Scientist: The target is a bacterial Hsp20/alpha crystallin family protein: MHPETIAEIEREIARLRRRHAALMREWPDARELVARWAAEATGLCWFVPLEDVVESDIDVEITSEVLVVRAERTWPEPAVLVGILPVPRGFDPEHAVIRFTRETLEVRVRRIHPGTT

The starting nanobody, numbered sequentially, is: QVQLVESGGGLVQTGDSLRLSCAASGRTFSNTNMGWFRQAPGKERELVAAIHRSGGITYYADFAKGRFTISRDNAKNMLYLRMSSLKPEDTAVYYCAASEYPSLGFGIGKYDYWGQGTQVTVSS

Colleague: All structures and binding outcomes here are computed predictions, not measurements.

Scientist: Could threonine, glutamate and glycine in place of the binder's Ser54, Tyr59 and Ser103 weaken the interaction?

Colleague: Yes, they likely weaken it greatly. Tyr59, in CDR2, hydrogen-bonds to target Glu55 and lies against Ile98, Arg99 and Phe100. Ser103, in CDR3, hydrogen-bonds to target Asp59, while Ser54 only grazes target Glu94. The variant cannot be placed reliably. Trading a ring for an acid beside Glu55 may hurt, but that mutation isn't isolated.

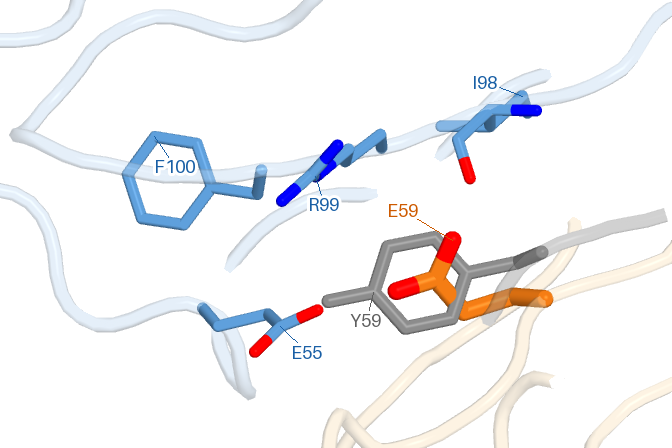
Glutamate (orange) in place of binder Tyr59 (gray), with target Glu55, Ile98, Arg99 and Phe100 (blue). In every panel, a dashed line is a polar contact in that particular model; the text follows the consensus of the predictions, so the two can differ.

Scientist: Is the variant with tyrosine, isoleucine and proline in place of Thr58, Leu104 and Gly107 a stronger binder than the starting design?

Colleague: No, it is predicted to be much weaker. Position 58 keeps its backbone hydrogen bonds to target Ala96 and Ile98, but the binder shifts. Position 104 loses its backbone bond to target Val60, and Ser103 lets go of target Asp59 and Glu61. A branched isoleucine or rigid proline may distort CDR3.

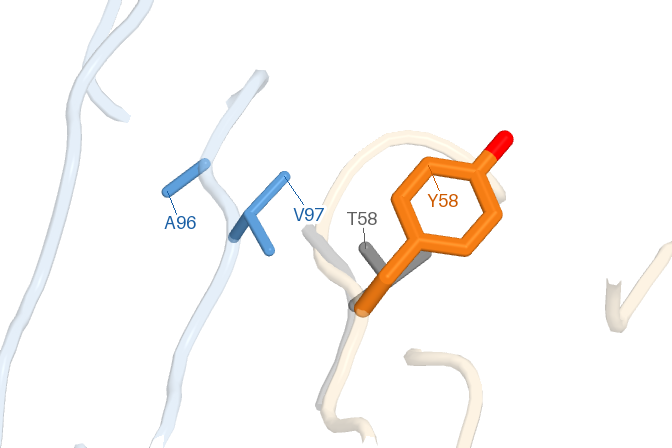
Tyrosine in place of binder Thr58, with target Ala96 and Val97.

Scientist: Will the target be bound less tightly with tryptophan in place of Phe106?

Colleague: Yes, far less tightly, by prediction. Phe106 nestles against target Glu55, Ile58 and Ile98 and forms a backbone hydrogen bond with Ile58. With tryptophan, no dependable complex emerges, suggesting that the double ring is too large for this space.

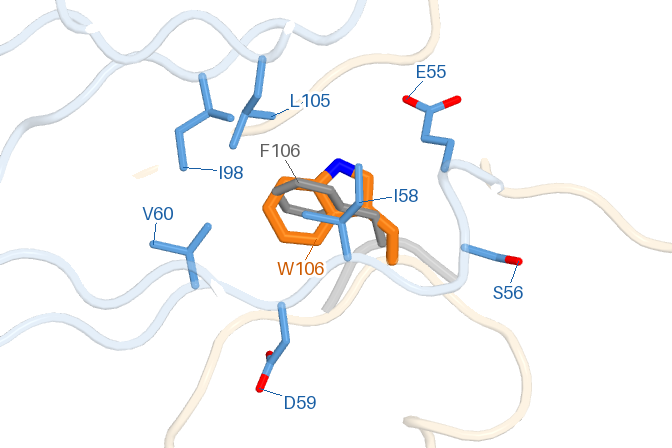
Tryptophan in place of binder Phe106, with target Glu55, Ile58, Val60 and Ile98.

Scientist: Would you expect arginine, valine and aspartate in place of Ile57, Leu104 and Gly105 to destabilise the complex?

Colleague: Yes, it is likely severely destabilised, and its arrangement becomes uncertain. Ile57 rests on target Ile62, Glu94, Ala96 and Ile98, a mostly nonpolar patch that probably suits arginine poorly. The other mutations could also disturb CDR3 where it runs along target residues 58 to 60.

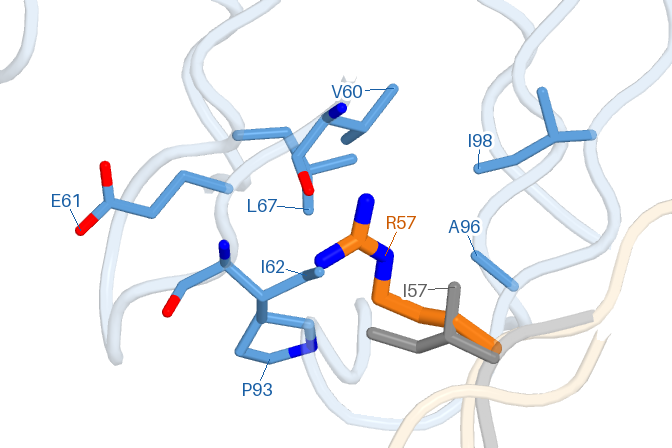
Arginine in place of binder Ile57, overlaid on the earlier pose, with target Ile62, Ala96 and Ile98.

Scientist: Would aspartate in place of Gly105, alone, make a stronger or a weaker candidate?

Colleague: Much weaker, the prediction suggests. Glycine only brushes target Ile58 and Asp59. Aspartate brings a negative charge near Asp59, which loses its hydrogen bond with binder Ser103 and its salt bridge with binder Lys110. Repulsion is the probable cause, and this mutation could suffice to explain the previous variant.

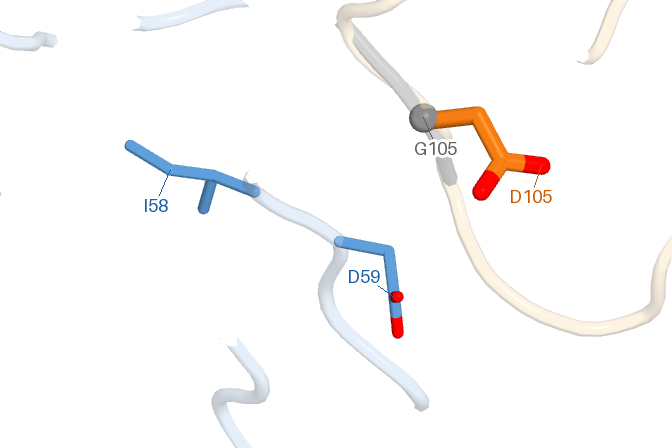
Aspartate in place of binder Gly105, with target Ile58 and Asp59.

Scientist: Could leucine, isoleucine and tyrosine in place of Ser54, Leu104 and Phe106 weaken the interaction?

Colleague: Yes, they likely weaken it sharply, so the starting design remains the running best. No trustworthy arrangement is found. Tyrosine's hydroxyl might fit badly near target Ile58 and Ile98, or isoleucine might disrupt the backbone bond to target Val60.

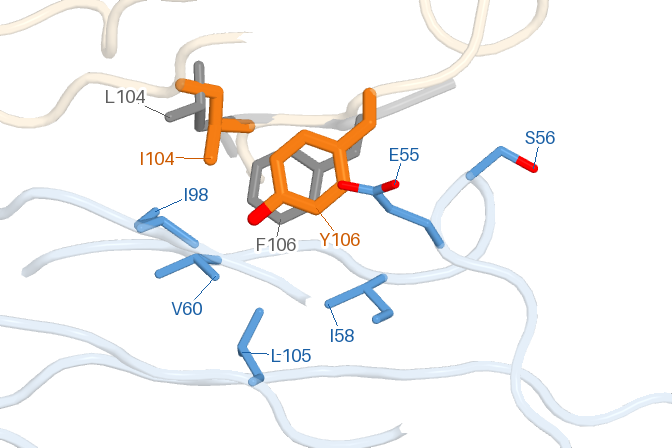
Tyrosine and isoleucine in place of binder Phe106 and Leu104, with target Glu55, Ile58, Val60 and Ile98.

Scientist: Is the variant with alanine, leucine and arginine in place of Ser103, Phe106 and Lys110 a stronger binder than the running best?

Colleague: Yes, it is predicted to be stronger, and all three mutations carry forward. Ala103 gives up the hydrogen bond to target Asp59 but still touches Glu61. Leu106 keeps target Glu55 and Ile58, including the backbone bond, while losing Ile98. Arg110 preserves the salt bridge to Asp59, and binder Tyr59 loses contact with target Phe100. These contacts don't explain the gain, and no single mutation can be credited.

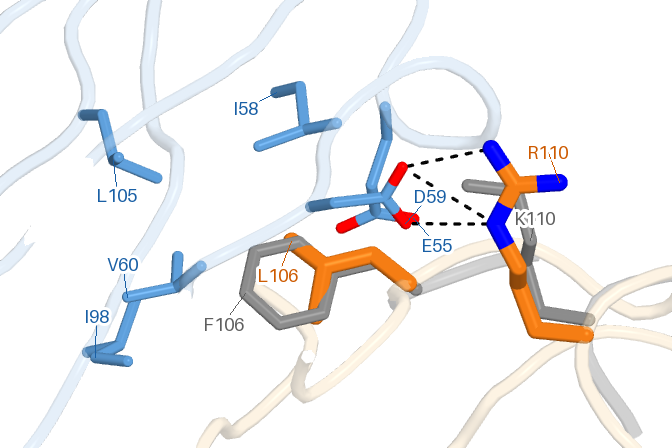
Leucine and arginine in place of binder Phe106 and Lys110, with target Glu55, Ile58, Asp59 and Ile98.

Scientist: Will the target be bound less tightly with histidine in place of Gly109?

Colleague: No, more tightly, as modelled, so histidine joins the running best. Glycine has no lasting target contact, and histidine just skims target Ser56. That explains little, though replacing a flexible glycine may steady the loop.

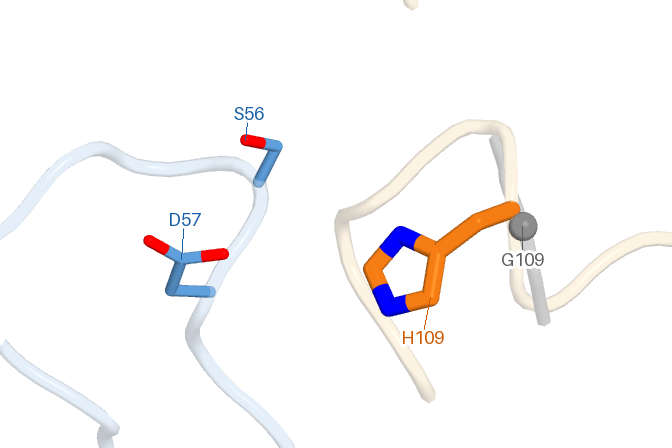
Histidine in place of binder Gly109, with target Ser56 and Asp57.

Scientist: Would you expect valine in place of Ile57 to destabilise the complex?

Colleague: No, the complex is likely stabilised, and valine is kept. In the running best, Ile57 touches target Ile62, Glu94 and Ala96, but no longer Ile98. Valine holds those contacts and regains Ile98, perhaps because a smaller nonpolar side chain settles more snugly.

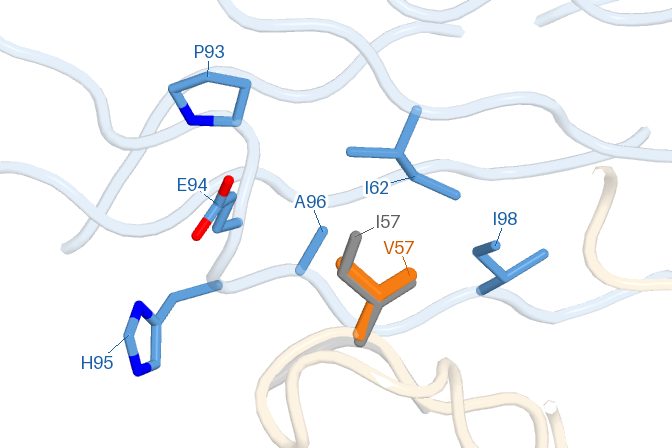
Valine in place of binder Ile57, with target Ile62, Glu94, Ala96 and Ile98.

Scientist: Would tryptophan in place of Tyr59 make a stronger or a weaker candidate?

Colleague: Far weaker, it seems from the prediction. Tryptophan still hydrogen-bonds to target Glu55 and meets Ile98, but loses Arg99, while binder Tyr60 parts from target Val97. The larger ring may push this stretch away from the target strand.

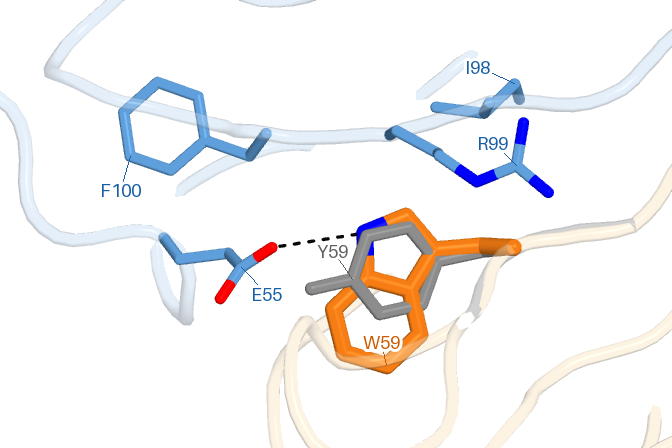
Tryptophan in place of binder Tyr59, with target Glu55, Ile98, Arg99 and Phe100.

Scientist: Could aspartate, phenylalanine and leucine in place of Leu104, Leu106 and Gly107 weaken the interaction?

Colleague: Yes, they likely weaken it greatly, leaving no reliable placement. Leu104 and Leu106 pair their backbones with target Val60 and Ile58, and Gly107 grazes target Ser56. Phenylalanine fits in the starting design, so I suspect the added acid near target Asp59 and Glu61, or the bulk at 107.

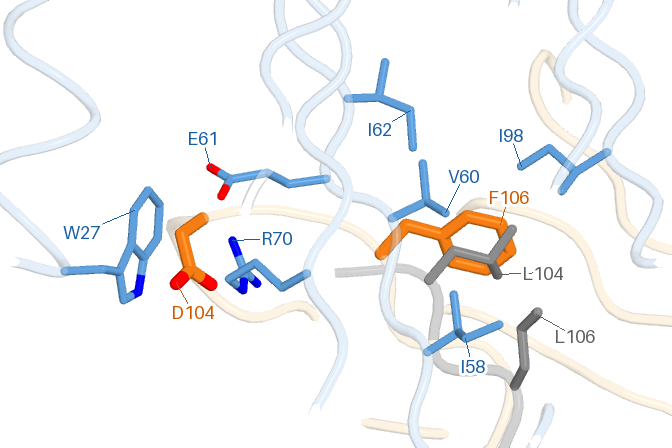
Phenylalanine and aspartate in place of binder Leu106 and Leu104, overlaid on the earlier pose, with target Ile58, Val60, Glu61 and Ile98.

Scientist: Is the variant with aspartate, histidine and serine in place of Gly56, Val57 and Arg110 a stronger binder than the running best?

Colleague: No, it is computed to be much weaker, without a well-defined complex. Serine cannot keep the salt bridge to target Asp59, histidine is larger and more polar than Val57, and aspartate adds charge where Gly56 pairs with target Ala96. Any of these could contribute.

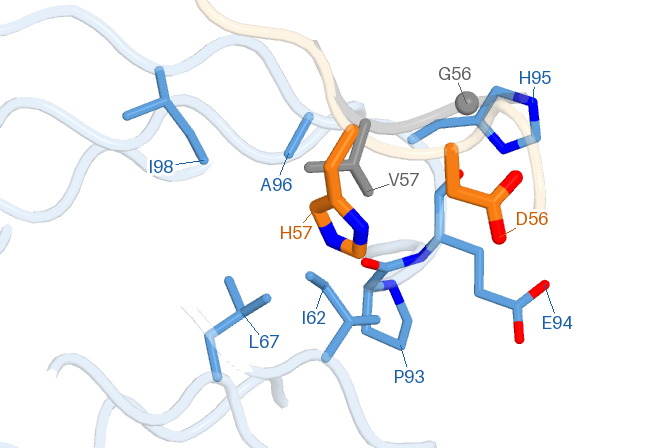
Histidine and aspartate in place of binder Val57 and Gly56, overlaid on the earlier pose, with target Ile62, Glu94, Ala96 and Ile98.

Scientist: Will the target be bound less tightly with proline in place of Gly56?

Colleague: Yes, less tightly, by prediction. Proline keeps the backbone bond to target Ala96 and adds contact with His95, and binder Thr58 gains a hydrogen bond to Ala96. However, Val57 loses target Ile98. That loss, or backbone strain, may outweigh the additions.

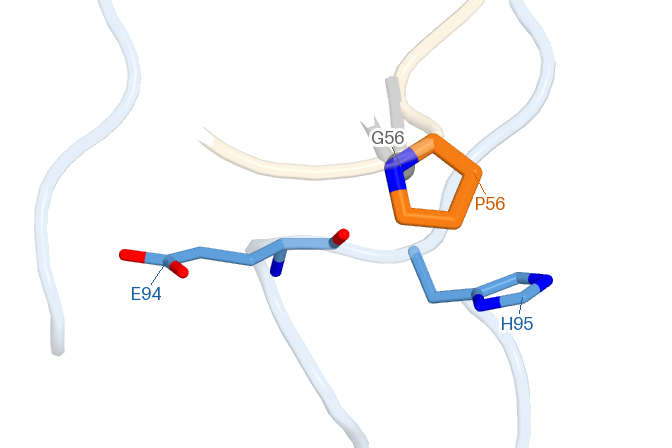
Proline in place of binder Gly56, with target Glu94 and His95.

Scientist: Would you expect lysine, asparagine and tyrosine in place of Ser54, Tyr101 and Ala103 to destabilise the complex?

Colleague: Yes, it is likely greatly destabilised. Position 101 loses its contact with target Asp59. Yet Lys54 gains a salt bridge to target Glu94, Tyr103 spreads across target Asp59, Val60 and Glu61, and binder His109 and Arg110 gain packing. The contacts don't account for the decline.

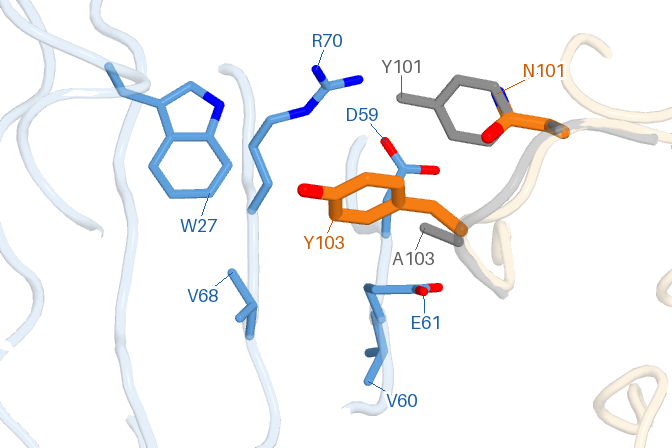
Tyrosine and asparagine in place of binder Ala103 and Tyr101, with target Asp59, Val60, Glu61 and Arg70.

Scientist: Would valine, serine and proline in place of Thr58, Tyr101 and Ala103 make a stronger or a weaker candidate?

Colleague: Neither; predicted binding is about equivalent, and the running best stays. Val58 keeps the backbone bonds and adds contact with target Val97. Ser101 loses target Asp59, and Pro103 makes only glancing contacts. Tyr101 may therefore be dispensable, hinting that the previous variant suffers from bulk at 103, though gains and losses could cancel here.

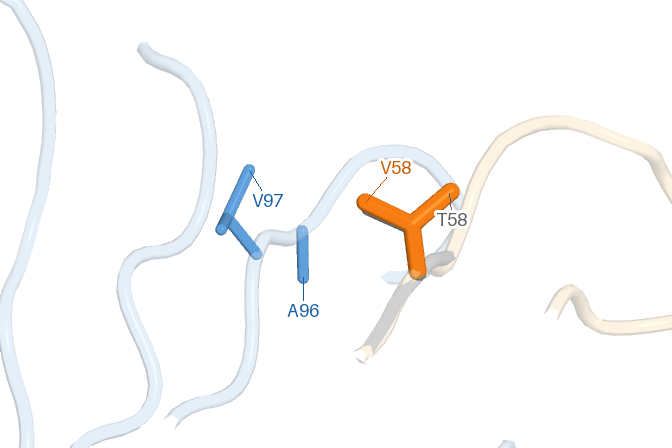
Valine in place of binder Thr58, with target Ala96 and Val97.

Scientist: Which design is best overall?

Colleague: The one carrying Val57, Ala103, Leu106, His109 and Arg110, predicted to bind far better than the start: QVQLVESGGGLVQTGDSLRLSCAASGRTFSNTNMGWFRQAPGKERELVAAIHRSGGVTYYADFAKGRFTISRDNAKNMLYLRMSSLKPEDTAVYYCAASEYPALGLGIHRYDYWGQGTQVTVSS

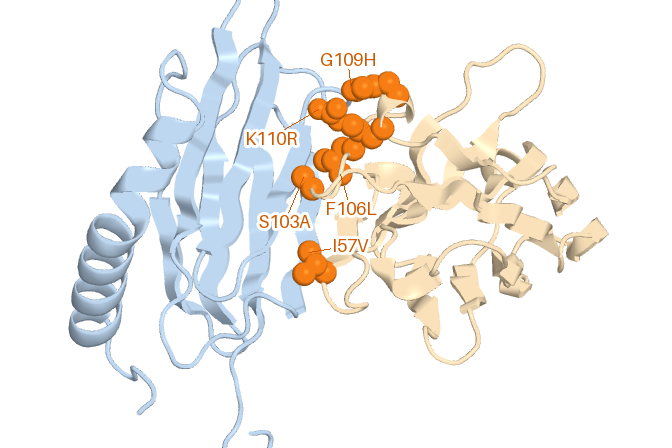
The final complex, with the target pale blue, the binder pale orange and the mutated side chains as orange spheres.

Scientist: What does this target want from a binder?

Colleague: The predictions favor backbone pairing along two target strands: binder residues 56, 58 and 60 with target Ala96 and Ile98, and binder residues 104 and 106 with target Val60 and Ile58.

Along the first, they favor glycine at binder position 56, compact nonpolar valine at 57, and tyrosine at 59 reaching target Glu55. Along the second, they favor glycine at 105, histidine at 109, and the combination of a small residue at 103, leucine at 106 and arginine at 110 facing target Asp59.

They argue against tryptophan at 59 or 106, proline at 56 and an acid at 105. Leu104 and Gly107 are safest kept, although they change only alongside other mutations. Preserving the fit of the paired strands appears to matter more than adding contacts.